# Side-chain substitutions in a minibinder against a TubC docking domain

The most distinctive residue of this site is a target arginine on a helix beside an exposed strand, where it offers both a positive charge and a long stem to pack against. The target is a TubC N-terminal docking domain-containing protein from Comamonadaceae.

Target sequence: MSAEAILADLLAHGIEPEVTEDGAHLTVPAGVLTPDQRVAIRDNKAALILCIQESARTTAELLDAAMRACDHHNDSPQAREEMRRQCLEIPPFQRADLANHFKSQYPSRNHKP

Starting 88-residue minibinder: MSGAFMLRVAQGMSEEAIPDLIPILRRALEKLRREVSSPYEEELVRIARSLLDEAERVEDLRERKRLVVRAARVLREARRAGRPWEEF

Here is the predicted structure of the unmutated complex.
């Protein structure tokens, strides 16, 4: 089972694992894991950490790029809120491609991505 | 979305985009406020809200991002304080 599939299963059960600030460990609420989920986390720890960290990175990139697109169009507060909601509703694995699309259409005015 | 995830998102957002995370964090804090059960947790929620209020008033973009990141960190602590965790 892939790290993405394990994470999707955990999220579907309302279990959201967290990566520690040092990036070396996962934490989950106590008492919520089945034995199978516990084994899956233990056996795939490094891949799960990378998956979670990459998802957070691509989400930050997407939100940043989408808001710059809104800036270019002088979008209303309501339109910006709708864009944020849509960005967070797409599957995490699609967020990087969408972020790159926004960056290509609305390049940053500075060196910052 | 967990507090740790939001903290990492805030850390990665550009200074120009960071104000758009504020409404997301405010919604998360309101949901948490209804779930907290201790004076300590309630104080952390108030601190996080105050940091977001300050972030909306600050003109310096770098300082605004620092405040938003700090608010996300306090939110993470508030969510964790109410339950035990296990580590892998």
């Amino acid at each position: 089972m892939s790290a993405e599939a394990i994470l999707a299963d955990l999220l579907a059960h309302g279990i959201e694992p967290e990566v520690t600030e040092d990036g070396a460990h996962l934490t989950v609420p106590a008492g919520v894991l089945t034995p199978d989920q516990r084994v899956a986390i233990r056996d795939n720890k490094a891949a799960l950490i990378l998956c979670i960290q990459e998802s957070a990175r691509t989400t930050a990139e997407l939100l940043d790029a989408a808001m710059r697109a809104c800036d270019h169009h002088n979008d209303s507060p309501q339109a910006r809120e709708e864009m944020r909601r849509q960005c967070l509703e797409i599957p995490p694995f699609q967020r990087a491609d969408l972020a790159n699309h926004f960056k290509s259409q609305y390049p940053s005015r500075n060196h910052k991505p | 979305m967990s507090g740790a995830f939001m903290l990492r998102v805030a850390q990665g957002m550009s200074e120009e985009a960071i104000p758009d995370l504020i409404p997301i964090l405010r919604r998360a804090l309101e949901k948490l406020r209804r779930e907290v059960s201790s004076p300590y947790e309630e104080e952390l929620v108030r601190i996080a809200r105050s940091l977001l209020d300050e972030a909306e008033r600050v003109e310096d973009l770098r300082e605004r991002k620092r405040l938003v990141v700090r608010a996300a960190r306090v939110l993470r602590e508030a969510r964790r304080a109410g339950r035990p965790w296990e580590e892998f």

All structures and outcomes here came from computation, not from laboratory measurement.

In the starting model, the binder's C-terminal strand, Trp85 to Phe88, paired with the target strand at Leu26 and Val28 and reached that arginine, Arg38. The binder's first two helices lay against a helical target surface that included Ala56, Thr59, Met67 and Arg84. Each variant was made from, and compared with, the best design so far, called the template. Substituted residues always belong to the binder.

## Phe5→Lys and Glu86→Trp

When introduced into this binder, Phe5→Lys and Glu86→Trp greatly impaired predicted binding. Phe5 had rested on target Ser55, Ala56 and Thr59, while Glu86 had formed a salt bridge with target Arg38. The variant could not be placed reliably, so its contacts were unknown, and either substitution could have been responsible.

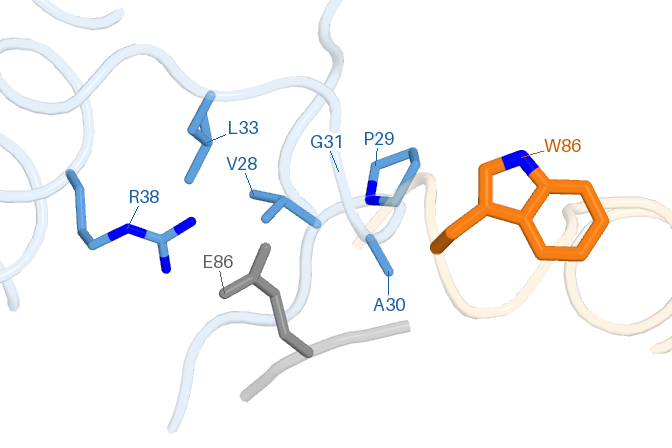
Glu86→Trp overlaid on the earlier design's pose, with the old side chain gray, the new one orange, and target residues including Val28, Ala30 and Arg38 blue. Each close-up shows one of several predicted models, with close polar atoms joined by dashes; the text follows the consensus of the predictions, so the two can differ.

## Glu86→Ala and Glu87→Lys

When Glu86→Ala and Glu87→Lys were modeled, the complex was destabilized. No dependable pose emerged. Alanine could not have kept the salt bridge to target Arg38, and lysine reversed a charge that had lain against target His25 and Thr27. Both were plausible costs.

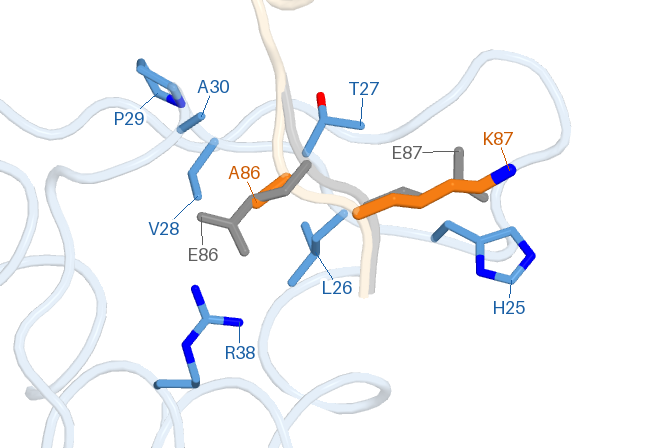
Glu86→Ala and Glu87→Lys with target His25, Thr27, Val28 and Arg38.

## Pro84→Gly

Pro84→Gly was expected to leave binding about as it was. Glycine gave up proline's packing on target Ala30 but kept the backbone hydrogen bond to it, suggesting that the ring added little. The template was retained.

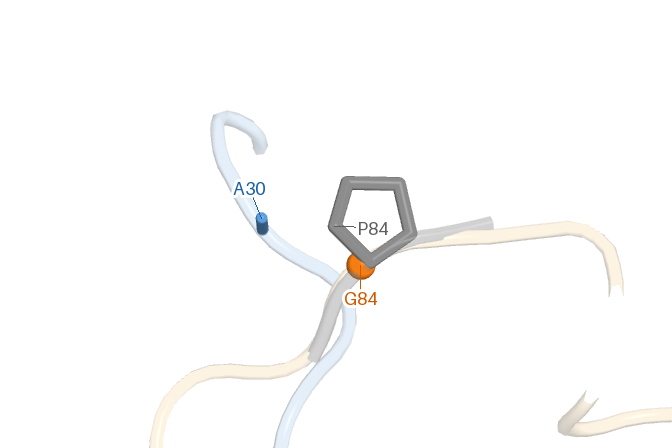
Pro84→Gly beside target Ala30.

## Ser2→Pro and Asp20→Glu

Introducing Ser2→Pro and Asp20→Glu had little effect on predicted binding. Proline still touched target Glu16 but lost the backbone hydrogen bond to it and the contact with target Glu18. In the second helix, Glu20 kept its contacts with target Met67 and Arg84 and added a salt bridge to target Arg80. Gain and loss may have canceled, and neither substitution was kept.

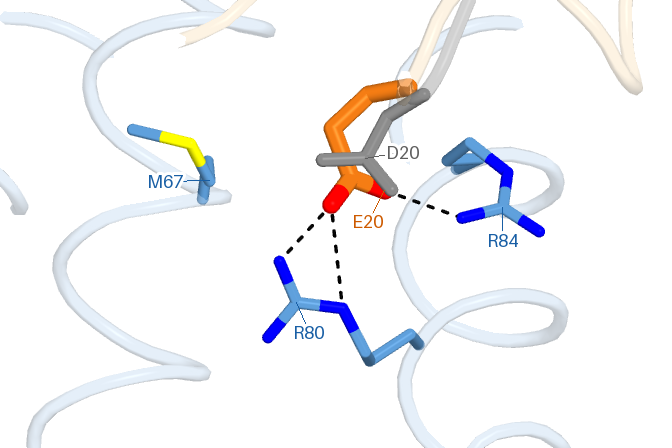
Asp20→Glu with target Met67, Arg80 and Arg84.

## Pro84→Leu and Phe88→Gln

With Pro84→Leu and Phe88→Gln, the modeled complex was severely destabilized. Phe88 had nestled among target Leu33, Arg38 and Ile41, a largely greasy setting that would probably suit a polar amide poorly. However, the variant had no trustworthy pose, and the leucine in the loop by target Ala30 could also have contributed.

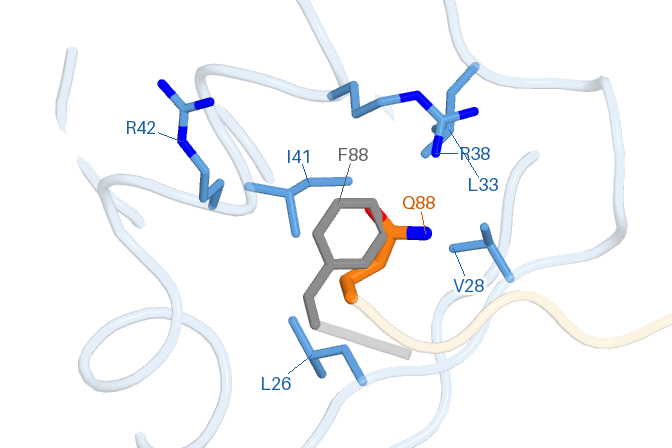
Phe88→Gln among target Leu26, Val28, Leu33, Arg38, Ile41 and Arg42.

## Glu41→Gln

Glu41→Gln was predicted to leave binding essentially unchanged. Neither residue made a lasting target contact from this position in the binder's third helix, which probably explains why removing the charge mattered so little. It was not carried forward.

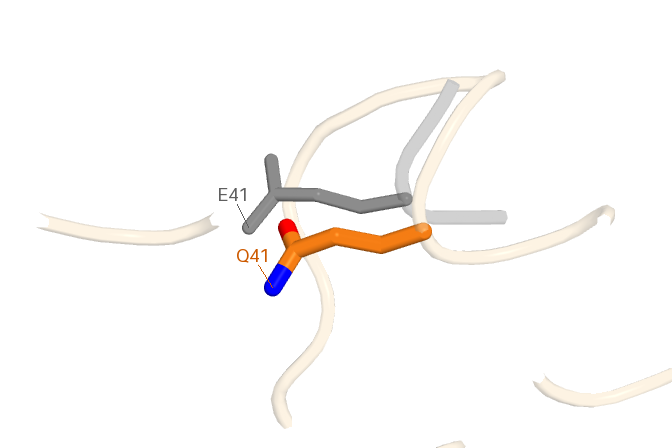
Glu41→Gln, with no target residue near enough to draw.

## Ser14→Thr

In this binder, Ser14→Thr made no appreciable difference to computed binding. Serine, in the loop between the first two helices, had hydrogen-bonded to target Asp64, whereas threonine held no steady contact. That bond appeared dispensable, and the starting design remained the template.

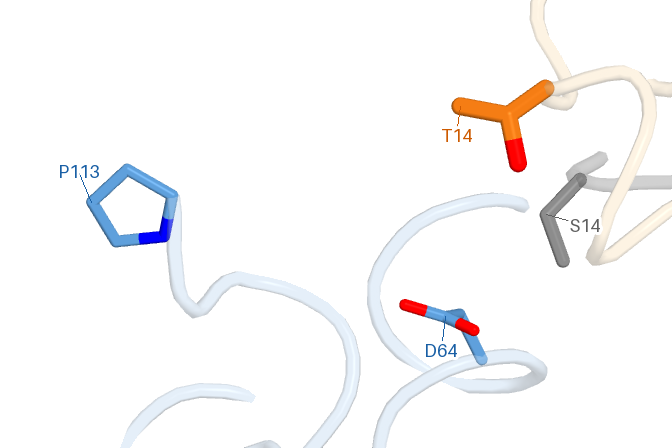
Ser14→Thr with target Asp64 and Pro113.

## Met6→Leu

When Met6→Leu was modeled, the complex was stabilized, and this variant became the template. Neither side chain consistently touched the target, so direct contacts did not explain the gain. A close approach between the like charges of binder Arg27 and target Arg85 disappeared. Leucine may have settled the binder's first helix differently, but that is only an inference.

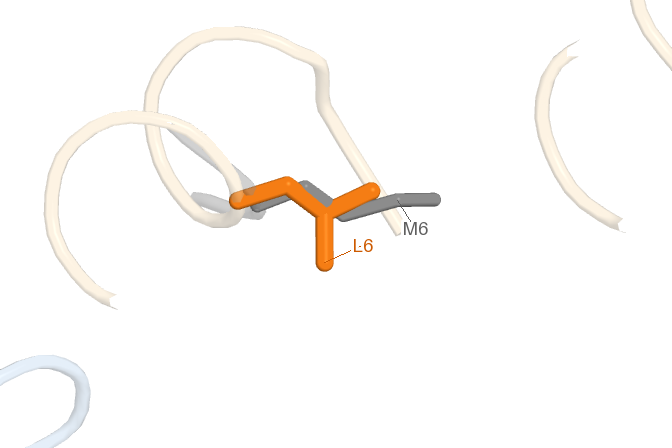
Met6→Leu, with no target residue close enough to show.

## Arg73→Glu and Arg83→Pro

Arg73→Glu and Arg83→Pro were expected to weaken binding greatly. Arg73, in the fourth helix, had only grazed target Glu21, and Arg83 had leaned on target Pro29. Neither replacement held a contact. Despite some new packing elsewhere, target Glu18 lost its salt bridge with binder Arg80 and its contact with binder Trp85. Added negative charge near an acidic surface, a stiffened loop, or both could have been the cause.

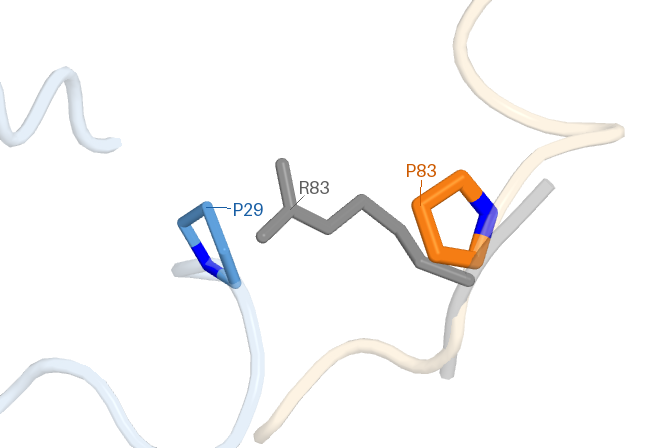
Arg83→Pro beside target Pro29.

## Arg8→Gln and Val9→Ala

Once introduced, Arg8→Gln and Val9→Ala sharply impaired predicted binding. Glutamine preserved the contact with target Ala56. Valine had fitted against target Ala56, Thr59 and Ala60, but alanine merely brushed Ala56 and Ala60, and binder Asp20 lost a salt bridge to target Arg80. Underfilling the space between the helices was a plausible cause, though neither substitution was tested alone.

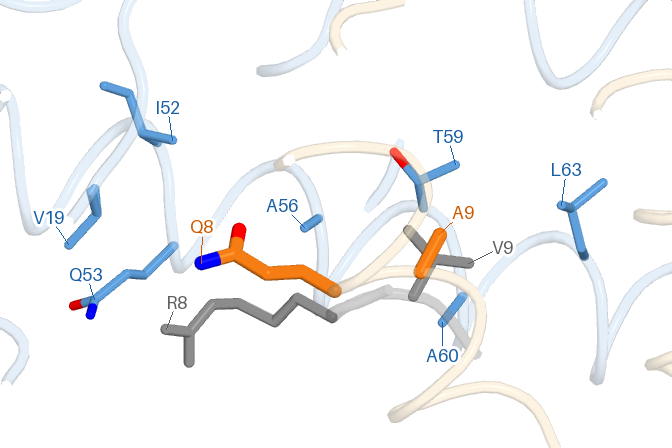
Arg8→Gln and Val9→Ala with target Val19, Ala56, Thr59 and Ala60.

## Val9→Phe and Arg79→Tyr

Modeling Val9→Phe with Arg79→Tyr gave a much less stable complex. Its geometry was too uncertain to assign contacts. Phenylalanine may have been too bulky for valine's place against the target helix, and tyrosine could not have replaced the salt bridge from binder Arg79 to target Glu18.

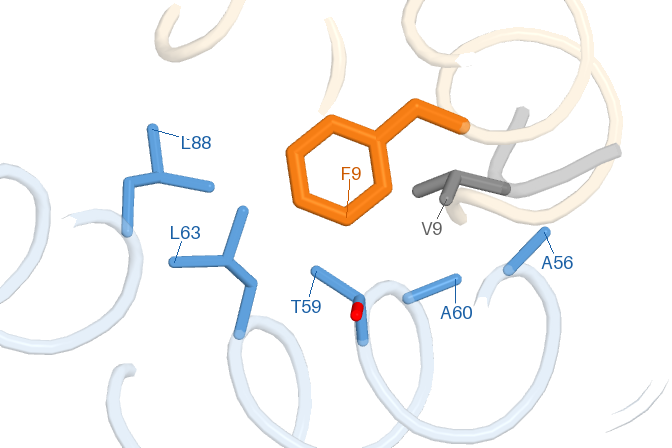
Val9→Phe with target Ala56, Thr59, Ala60, Leu63 and Leu88.

## Gly3→Glu and Pro84→Gly

Gly3→Glu and Pro84→Gly were expected to improve binding, and both joined Met6→Leu in the template. Gly3 had skimmed target Glu18, while Glu3 made no persistent contact. Gly84 retained the backbone hydrogen bond to target Ala30, and binder Phe88 gained packing against target Val28 and Arg42.

Pro84→Gly alone had been neutral on the earlier template, so the gain may have involved Glu3, which favors a helix more than glycine does, or the combination. The comparison could not separate these possibilities.

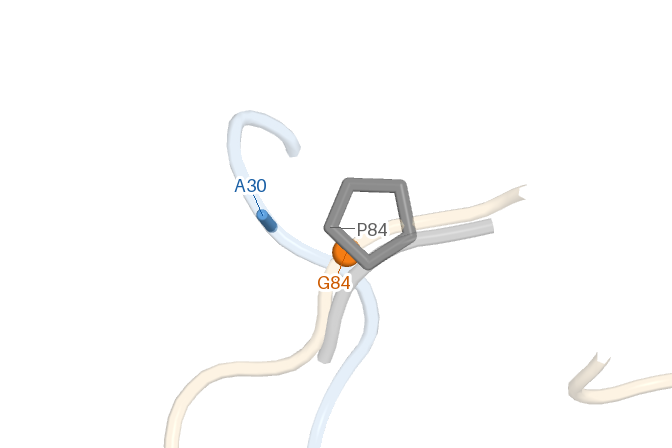
Pro84→Gly next to target Ala30.

## Phe5→Glu

When placed in this binder, Phe5→Glu severely impaired predicted binding. The ring's packing on target Ser55, Ala56 and Thr59 vanished. Glutamate found a salt bridge with target Arg95 but also sat near the like charge of target Glu16, which lost its contacts with binder Ser2. The new ion pair apparently could not replace a well-seated ring, a reading consistent with the earlier variant carrying lysine here.

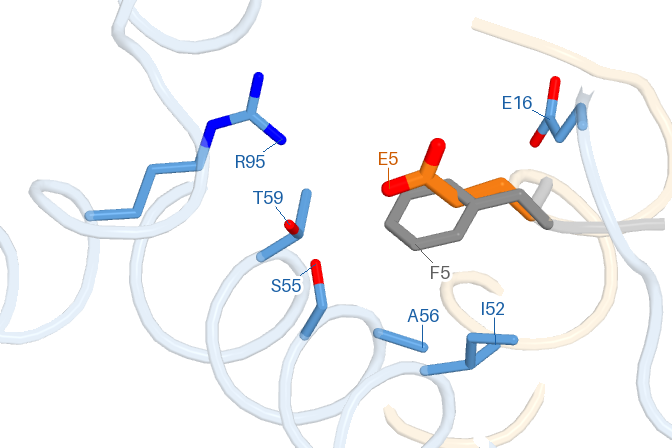
Phe5→Glu with target Glu16, Ser55, Ala56, Thr59 and Arg95.

## Asp20→Ser and Glu87→Val

When Asp20→Ser and Glu87→Val were modeled, the complex was strongly destabilized. Asp20 had formed salt bridges with target Arg80 and Arg84, but serine kept only the contact with target Met67. Valine still touched target His25 while losing Thr27. Leaving the arginines without their acidic partner probably hurt, although the strand substitution may have shared the blame.

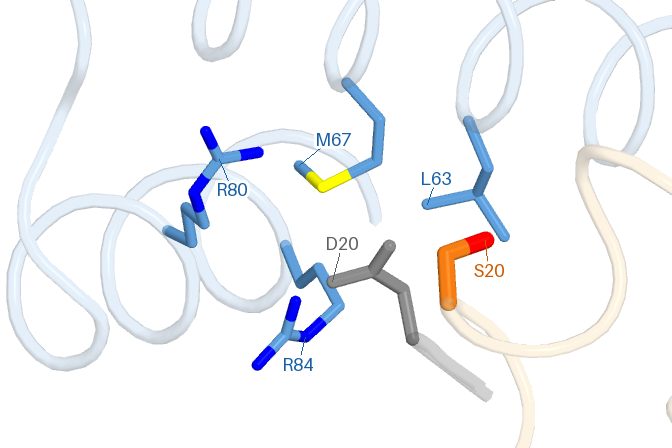
Asp20→Ser with target Leu63, Met67, Arg80 and Arg84.

## Arg8→Phe and Glu87→Arg

Arg8→Phe and Glu87→Arg were predicted to weaken binding. In this template, Arg8 hydrogen-bonded to the backbone of target Val19 and Thr20, which a phenyl ring cannot do, and Phe8 retained only packing on Val19. Arg87 stayed against target His25 and Thr27 and added a hydrogen bond to His25. The lost contacts pointed toward position 8 without excluding a cost from the charge reversal.

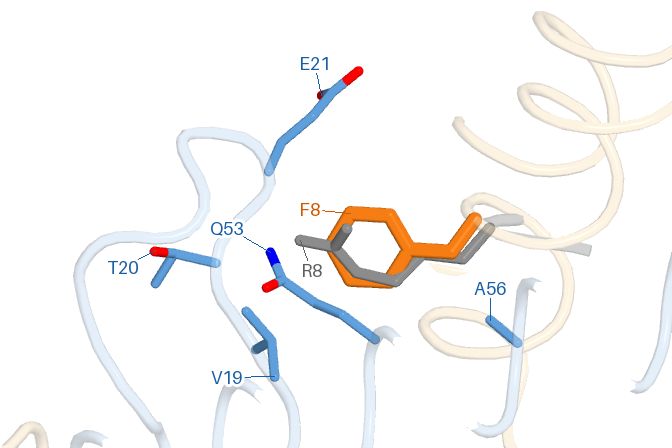
Arg8→Phe with target Val19, Thr20 and Ala56.

## Glu86→Lys

Introduced alone, Glu86→Lys greatly impaired computed binding. The backbone hydrogen bond to target Val28 survived, but the salt bridge to target Arg38 and the packing on target Ala30 did not. Binder Phe88 also lost touch with Val28. Strand pairing thus seemed insufficient without an acid facing Arg38, in keeping with the variants carrying tryptophan or alanine here.

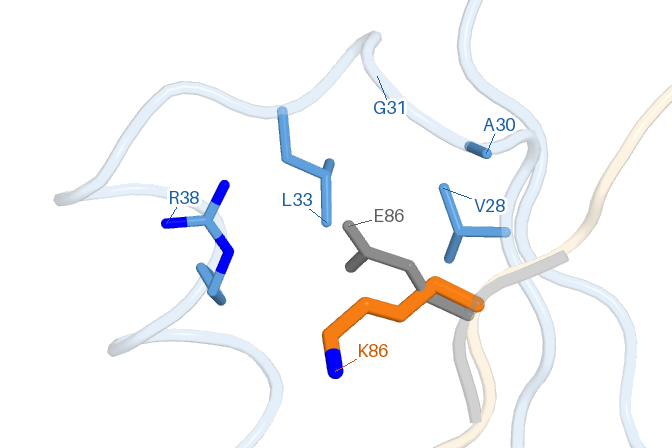
Glu86→Lys with target Val28, Ala30 and Arg38.

## Met13→Asn and Trp85→Tyr

With Met13→Asn and Trp85→Tyr, the modeled complex was far less stable. Asparagine kept methionine's contact with target Ala60 but no longer reached Leu63. Tyrosine covered target Thr27, Val28 and Pro29, as tryptophan had, but missed Glu18. Both substitutions reduced nonpolar surface at the interface, and either could have accounted for the loss.

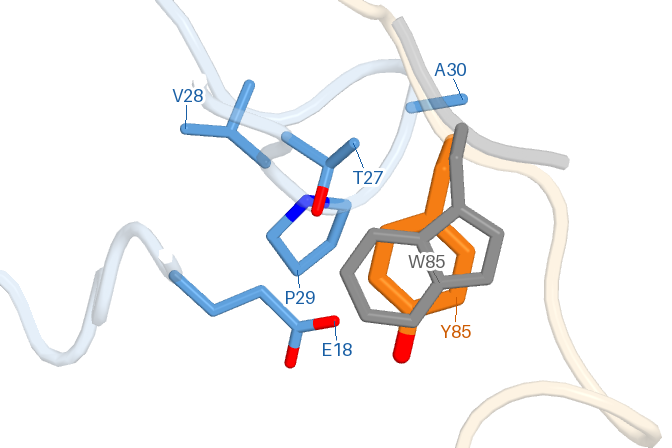
Trp85→Tyr with target Glu18, Thr27, Val28 and Pro29.

## The resulting design

The best design overall carried Gly3→Glu, Met6→Leu and Pro84→Gly. It had a confidently modeled interface and was predicted to bind far better than the starting design.

Final sequence: MSEAFLLRVAQGMSEEAIPDLIPILRRALEKLRREVSSPYEEELVRIARSLLDEAERVEDLRERKRLVVRAARVLREARRAGRGWEEF

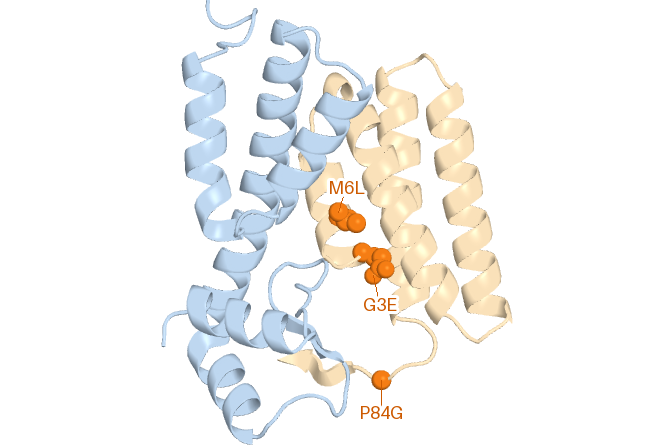
The whole final complex, with the target pale blue, the binder pale orange, and Gly3→Glu, Met6→Leu and Pro84→Gly marked by orange spheres.

## What this target wants from a binder

The predictions favored a binder strand paired with target Leu26 and Val28, carrying an acid at position 86 for target Arg38. On the helical surface, they favored a large hydrophobic side chain, binder Phe5, against target Ser55, Ala56 and Thr59. Single substitutions supported both preferences.

Paired substitutions gave less certain support for the rest. In the binder strand, the models preferred the large aromatics Trp85, over target Thr27 to Pro29, and Phe88, against target Leu33 and Ile41. In and between the first two helices, they preferred binder Arg8 as a hydrogen-bond donor to the target backbone, a medium-sized nonpolar residue at 9, and methionine at 13. Either aspartate or glutamate seemed to serve at binder position 20, facing target Arg80 and Arg84.

The predictions argued against putting a charge at binder position 5 or reversing the one at 86, and more tentatively against resizing Val9, making Phe88 polar or removing the acid at 20. The favored substitutions left all those side chains intact and altered nearby helix and loop positions instead.